Side chains at the interface between a nanobody and a CheW-like protein

The starting design is a nanobody that rests all three of its complementarity-determining regions (CDRs) against the strands and adjoining loops of its target, a bacterial CheW-like domain-containing protein. Every structure and every effect on binding described here is computed, not measured.

Target sequence: MDIFIFEAAGHNLAIEAKYVYRIADSVNIVPVPLMPSCYEGLLYYRGDLFDVIDMGRLMERDASLLHDDPVIILLKWDIGKLGLIPDRIVGMKWVEHDGASGTVIGQEGDAAKLMTPDDIWHKLTGLAYGT

Starting nanobody: QVQLQESGGGLVQAGGSLRLSCAASGYLFSIYTYGWYRQAPGKEREFVAWIKWDGSTDYADSVKGRFTISRDNAKNTVYLQMNSLKPEDTAVYYCARGLDPRDWEDLYWGQGTQVTVSS

Computed backbone of the complex, before any changes:
């Protein structure tokens, strides 16, 4: 399978490339009050509304990296739309894997944790309950 | 932002060759699929060739065996080597990029370069 790899708060994360709709830059994110610190706001992009999340702050509550003019990974899947702000885009890779989420993919210094869009959404909603 | 700058177009005799170049700006060159598309006067734009991030390629039947697409990740540049050119190859040639080259709405397009093949 093809995987898309990015870095957030010192973590290498992977998502199946099939979920990556676009890589956007120079866009306007509309802030929404009373949301977790990782929630950047809403992005209207080509007829779709995306919830935009800073992945560094999602993974590490104390992460302080600010993104001036960020690059946004736009995800679309059957039940949702998300925008992810990484600390850095790493690249694309092909791996022989069955796609089980939470699995570490790759070897030693290039290892990445495979996530689904639903994994990311679930992590965000866990912050909303304060647990 | 991404910018695509095509070059290498011009006038050539039938049976001749040209090499088109597409210089891409931006740090994400290595993750995209790049393609060449062409539009003759009064016709719809058509697919010519694409090259994926892993170097895999595809070609329109009309150019297969005559055209070769390649990429140089170190120079952020895509090439179209066009050999055995025919008058019917006359068109504006566009470089485009995207994650899925079959989804034309999601492609980012260059401004195009004119190729004219005289008989």
């Amino acid at each position: 399978m093809d995987i898309f790899i990015f870095e957030a708060a010192g973590h290498n994360l992977a998502i199946e490339a099939k979920y990556v709709y676009r890589i956007a830059d120079s866009v306007n994110i509309v802030p929404v009050p009373l949301m977790p610190s990782c929630y950047e706001g809403l992005l209207y992009y080509r007829g779709d509304l995306f919830d935009v999340i800073d992945m560094g702050r999602l993974m590490e509550r104390d992460a302080s990296l600010l993104h001036d003019d960020p690059v946004i990974i736009l995800l679309k899947w059957d039940i949702g739309k998300l925008g992810l702000i990484p600390d850095r885009i790493v690249g694309m890779k092909w791996v022989e894997h069955d796609g089980a989420s939470g699995t570490v993919i790759g070897q030693e210094g290039d290892a990445a944790k495979l996530m689904t869009p639903d994994d990311i959404w679930h992590k965000l909603t866990g912050l909303a309950y304060g647990t | 932002q991404v910018q695509l700058q095509e070059s290498g177009g011009g006038l050539v005799q039938a049976g001749g060759s040209l090499r088109l170049s597409c210089a891409a700006s931006g740090y994400l060159f290595s993750i995209y699929t790049y393609g060449w598309y062409r539009q003759a006067p009064g016709k719809e734009r058509e697919f010519v060739a694409w090259i994926k991030w892993d170097g895999s390629t595809d070609y329109a039947d009309s150019v297969k065996g005559r055209f070769t697409i390649s990429r140089d990740n170190a120079k952020n540049t895509v090439y179209l080597q066009m050999n055995s050119l025919k008058p019917e190859d006359t068109a504006v040639y566009y470089c485009a990029r995207g994650l899925d080259p079959r989804d034309w709405e999601d492609l980012y397009w260059g401004q195009g370069t004119q190729v004219t093949v005289s008989s």

Numbering is sequential along each chain and follows no antibody scheme. CDR1 makes mostly nonpolar contacts: Tyr27 lies against target Val71, Leu28 against Ile89, Ile31 against Phe4, Gly91 and Met92, and Tyr32 against Ile23. In CDR2, Lys52 forms a salt bridge with target Asp2, while Trp53 covers target Asp2, Met92, Lys93 and Trp94. In CDR3, Leu99 touches target Arg22, Glu105 makes a backbone hydrogen bond to target Arg46, and Asp106 pairs with both arginines. Each variant is made from, and compared with, the best design so far, called the baseline.

L99Y greatly reduces predicted binding. The leucine rests on target Arg22, and with tyrosine there the nanobody has no reliable placement, so its new contacts are unknown. The ring may be too bulky for the site.

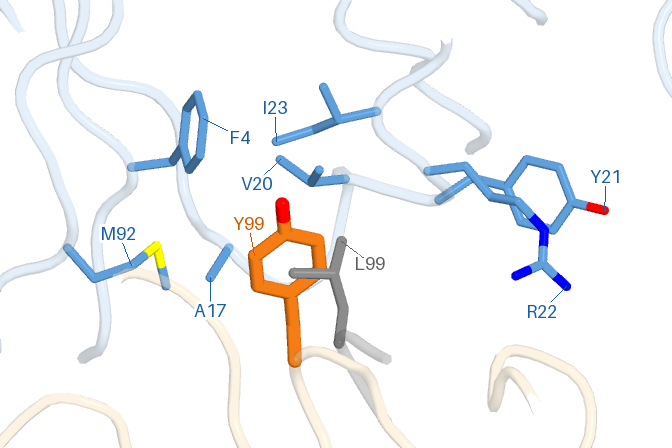
L99Y near target Val20, Arg22 and Ile23, with the old side chain gray, the new one orange and target residues blue. Each close-up shows one of several predicted models, with close polar atoms joined by dashes; the text goes by what most predictions agree on, which may be fewer bonds.

With Y32L and W53Y together, predicted affinity falls steeply. Both replacements shrink an aromatic residue, one lying on target Ile23 and the other on Asp2 and the Met92 to Trp94 strand. The resulting pose is uncertain, and this variant alone cannot separate the two effects.

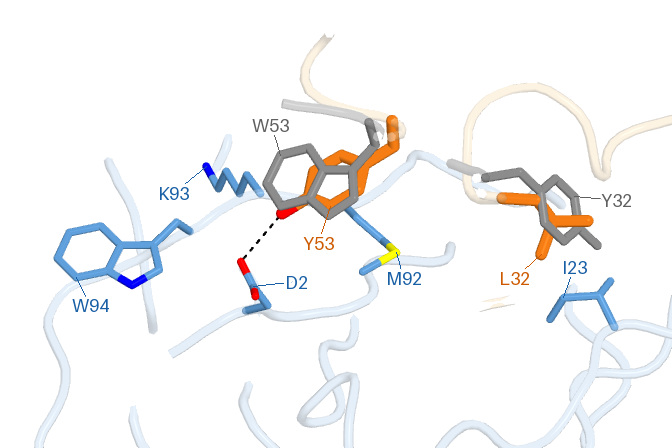
Y32L and W53Y with target Asp2, Ile23, Met92, Lys93 and Trp94.

Pairing Y27W with Y32I sharply reduces predicted binding. The original tyrosines contact target Val71 and Ile23, respectively, and no dependable complex emerges without them. Either the larger ring at 27 or the missing ring at 32 could be responsible.

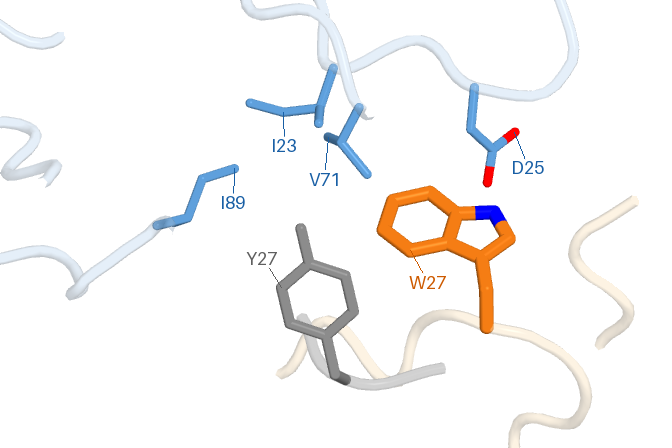
Y27W laid onto the baseline pose, near target Ile23, Asp25, Val71 and Ile89.

Predicted affinity falls with I31L. Isoleucine fits against target Phe4, Gly91 and Met92, whereas its isomer leaves the pose unsettled. Since the two are alike in size and hydrophobicity, the position of the branch probably matters.

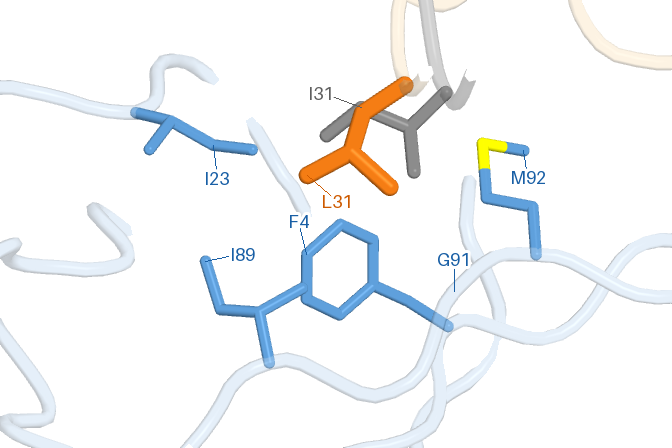
I31L beside target Phe4, Gly91 and Met92.

The opposite exchange, L28I, also reduces predicted binding. Leu28 meets target Ile89, but the isoleucine variant cannot be positioned with confidence. Branching next to the backbone may alter the side chain's reach or the shape of the loop.

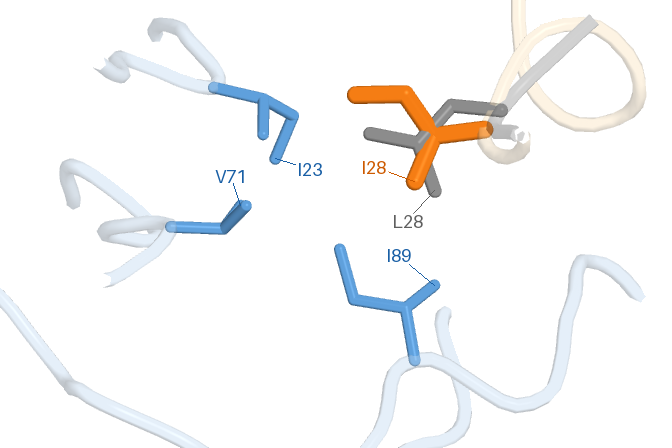
L28I with target Ile23, Val71 and Ile89.

W53E brings a large fall in predicted affinity. The broad ring covering target Asp2, Met92, Lys93 and Trp94 is gone, and no clear binding mode remains. Glutamate offers less packing surface and would plausibly be repelled by Asp2.

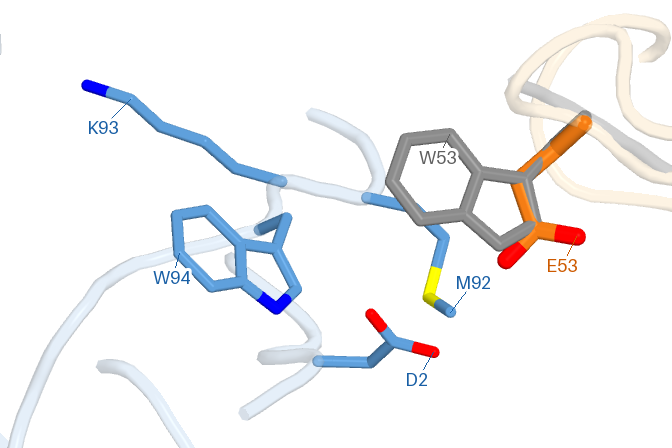
W53E overlaid on the baseline pose, with target Asp2, Met92, Lys93 and Trp94.

When Y27W is combined with L99T, predicted binding is much reduced. The old side chains touch target Val71 and Arg22, and the new arrangement is too uncertain to read. Tryptophan at 27 now appears in two unfavorable pairs, but its partner could explain either result.

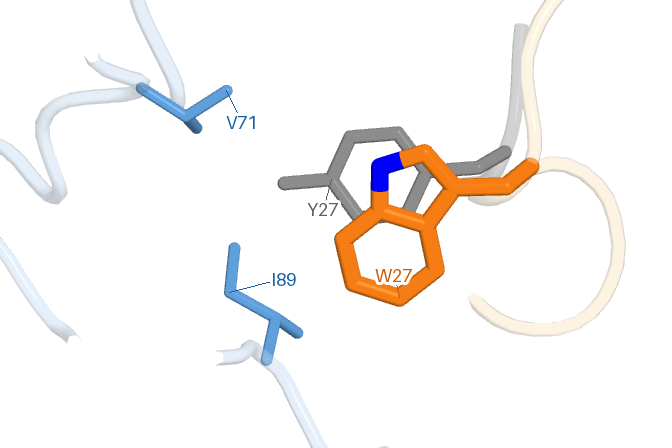
Y27W from this pair, placed on the baseline pose beside target Val71 and Ile89.

W53Y alone improves predicted binding and is carried forward in a new baseline. Tyrosine keeps the packing against target Asp2, Met92 and Lys93, and adds hydrogen bonds to Asp2 and to the backbone of Lys93 and Trp94. A ring with a polar tip seems well suited to a strand with available backbone groups. Elsewhere, binder Leu99 gains contact with target Ile23, while binder Asp106 loses its salt bridge to Arg22. The result also points to Y32L as the likely liability in the earlier pair.

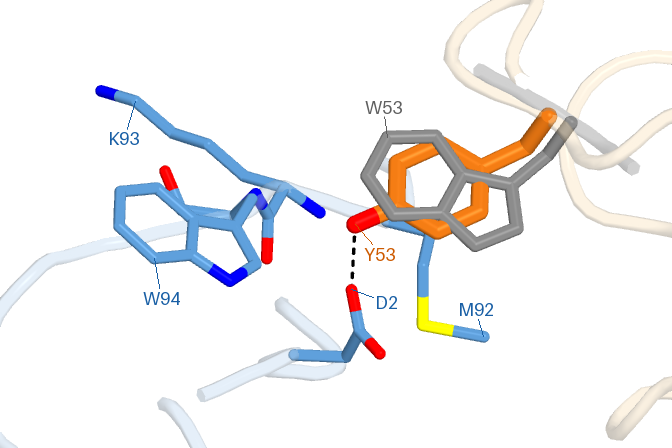
W53Y against target Asp2, Met92, Lys93 and Trp94.

With L99E, predicted affinity falls sharply. In this baseline the leucine sits against target Val20 and Ile23, and glutamate yields no trustworthy pose. Burying a charge beside those nonpolar residues would probably be costly.

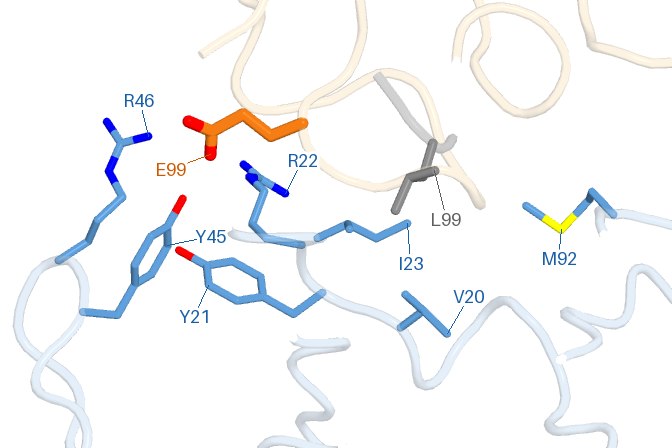
L99E laid onto the baseline pose, near target Val20, Arg22, Ile23 and Arg46.

I31Y strongly reduces predicted binding. The packing on target Phe4, Gly91 and Met92 gives way to a poorly defined complex. A long, rigid ring may not fit where the compact isoleucine does.

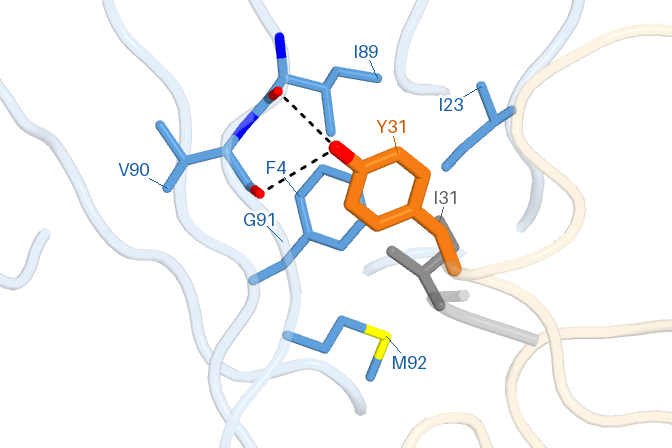
I31Y with target Phe4, Ile89, Gly91 and Met92.

I31M likewise causes a large fall in predicted affinity. Methionine is hydrophobic and flexible, yet it gives no convincing placement on the patch that isoleucine occupies. Together with the leucine result, this suggests that nonpolar character is not enough without the matching shape.

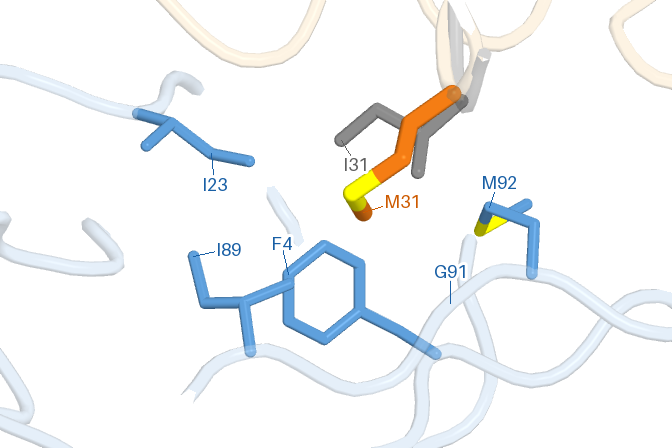
I31M near target Phe4, Ile23, Gly91 and Met92.

Y53V with L99F leaves predicted binding far below the baseline. Valine cannot reproduce the tyrosine's ring or hydroxyl, and phenylalanine may crowd target Val20 and Ile23. With two replacements and an unresolved pose, the loss cannot be assigned to either.

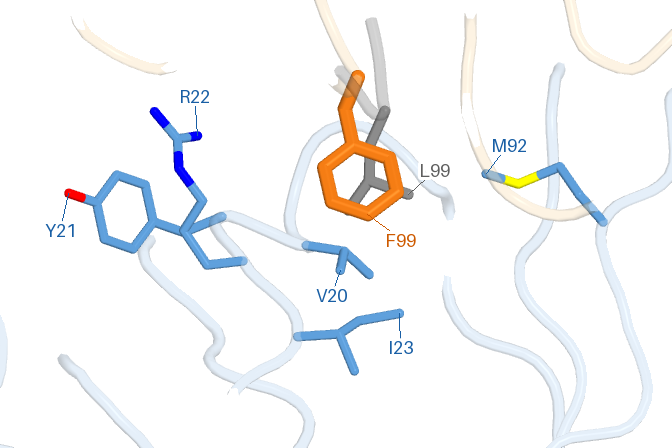
L99F overlaid on the baseline pose, with target Val20, Tyr21, Arg22 and Ile23.

E105D greatly reduces predicted binding. In the baseline, Glu105 lies along target Arg22. Aspartate, one methylene shorter, only grazes Arg22 and Arg46, and binder Leu99 loses its contact with target Ile23. The charge is the same, so lost reach is a reasonable explanation.

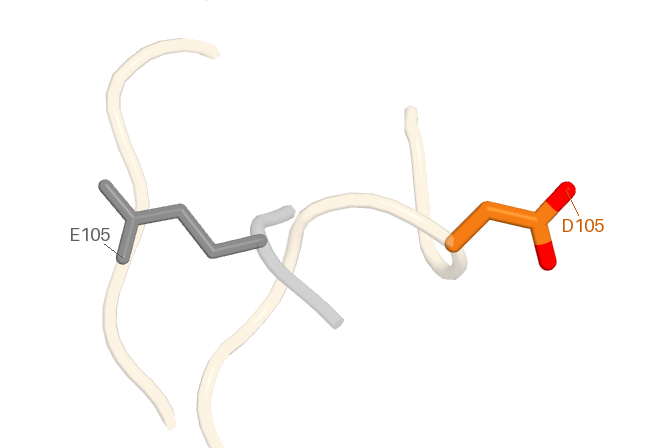
E105D with the old binder laid onto the new pose, where no target residue is near enough to draw.

Predicted affinity falls a long way with K52N. Lys52 pairs with target Asp2, a salt bridge that the shorter, neutral asparagine cannot make. The variant's placement is doubtful, which suggests that this charge pair helps anchor CDR2.

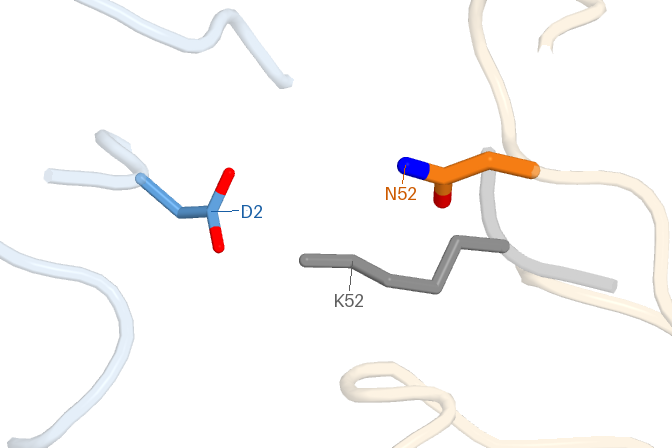
K52N beside target Asp2.

E105D together with L107D improves predicted binding, and both replacements enter the baseline. Where Glu105 simply lay against target Arg22, Asp105 keeps that contact and forms salt bridges with Arg22 and Arg46. Leu107 had no consistent partner, but Asp107 both touches Arg46 and pairs with its charge. Because E105D alone is so unfavorable, adding L107D is what reverses the outcome, perhaps by holding the loop close enough for the shorter acid to engage. Whether L107D would help by itself is untested.

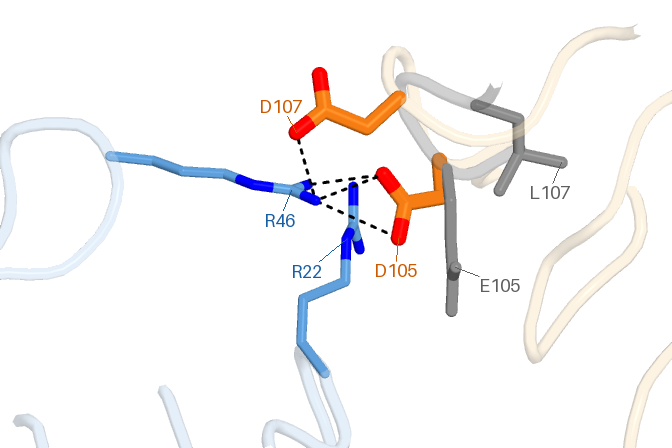
E105D and L107D with target Arg22 and Arg46.

D105Y reduces predicted binding. Tyrosine lies against target Tyr21 and Arg22 but gives up the salt bridges to Arg22 and Arg46, and binder Asp103 also loses its bridge to Arg22. Ring packing apparently does not repay the lost charge pairing.

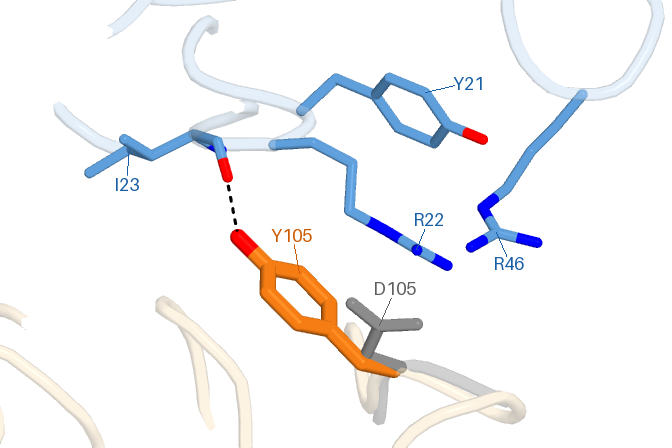
D105Y near target Tyr21, Arg22, Ile23 and Arg46.

Predicted affinity rises with Y27R, which joins the baseline. By this stage Tyr27 makes only glancing contact with target Val71. Arginine forms salt bridges with target Asp25 and Asp69 and a hydrogen bond to the Asp69 backbone. Its length and positive charge appear to suit these acidic loops better than a loosely placed ring.

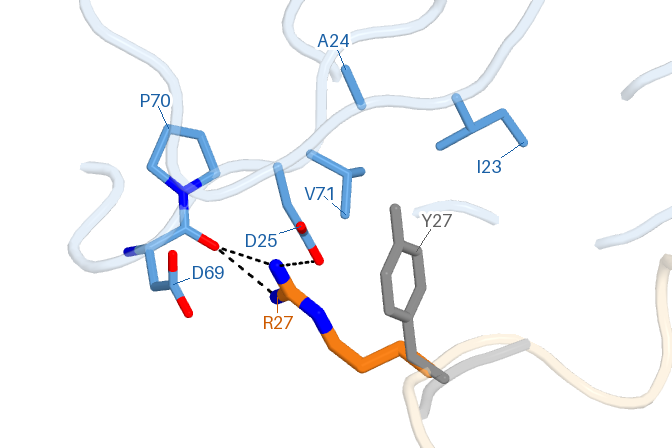
Y27R with target Asp25, Asp69 and Val71.

I31D severely reduces predicted binding. Aspartate still touches target Gly91 and Met92 and gains a hydrogen bond to the Met92 backbone, but the contact with Phe4 disappears and the nanobody shifts. Binder Asp100 also moves away from the like charge of target Asp2. Neither apparent benefit seems to make up for losing the nonpolar fit of isoleucine.

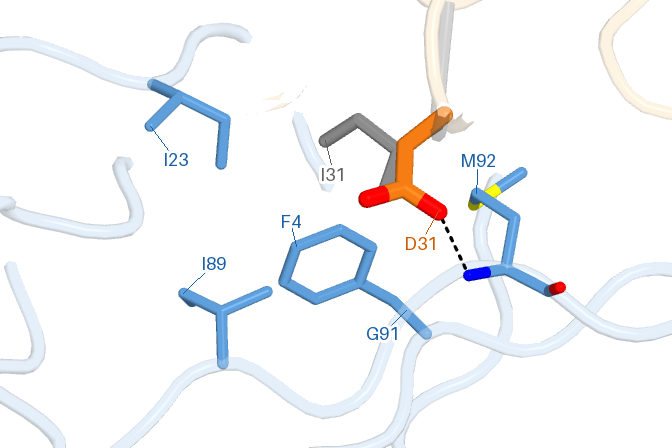
I31D beside target Phe4, Gly91 and Met92.

The best design overall carries Y27R, W53Y, E105D and L107D. Its predicted binding is greatly improved over the start, although confidence in the modelled interface is only moderate.

Final nanobody: QVQLQESGGGLVQAGGSLRLSCAASGRLFSIYTYGWYRQAPGKEREFVAWIKYDGSTDYADSVKGRFTISRDNAKNTVYLQMNSLKPEDTAVYYCARGLDPRDWDDDYWGQGTQVTVSS

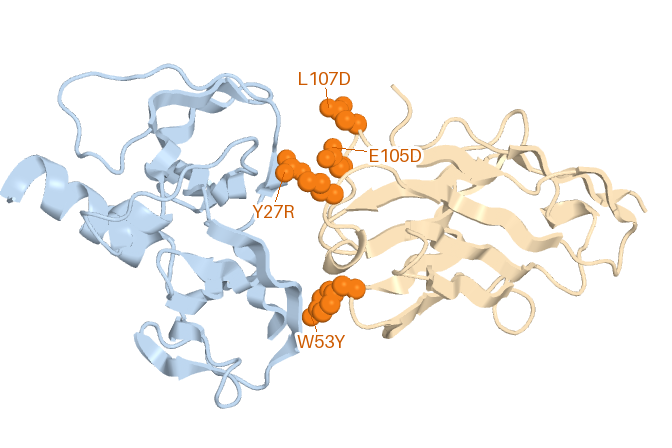
The whole final complex, with the target pale blue, the binder pale orange and the side chains that differ from the start as orange spheres.

For this target, the predictions favor closely fitted nonpolar contacts accompanied by complementary charges. On the binder, they favor isoleucine at 31 against target Phe4, Gly91 and Met92, leucine at 28 against Ile89, and leucine at 99 against Val20. Position 53 does best with tyrosine, which both packs and hydrogen bonds along the Met92 to Trp94 strand. Positive side chains suit position 52, facing target Asp2, and position 27, facing Asp25 and Asp69. Aspartates at binder positions 103, 105 and 107 match target Arg22 and Arg46.

The predictions argue against reshaping positions 28 and 31, even with an isomer, and against an aromatic ring or an acid at 31 or 99. They also disfavor an acid at 53, removing the charge at 52 or 105, and shortening Glu105 without the accompanying Asp107. Tyr32 is probably worth keeping, although it is not among the final design's main contacts and the evidence for it comes from paired replacements.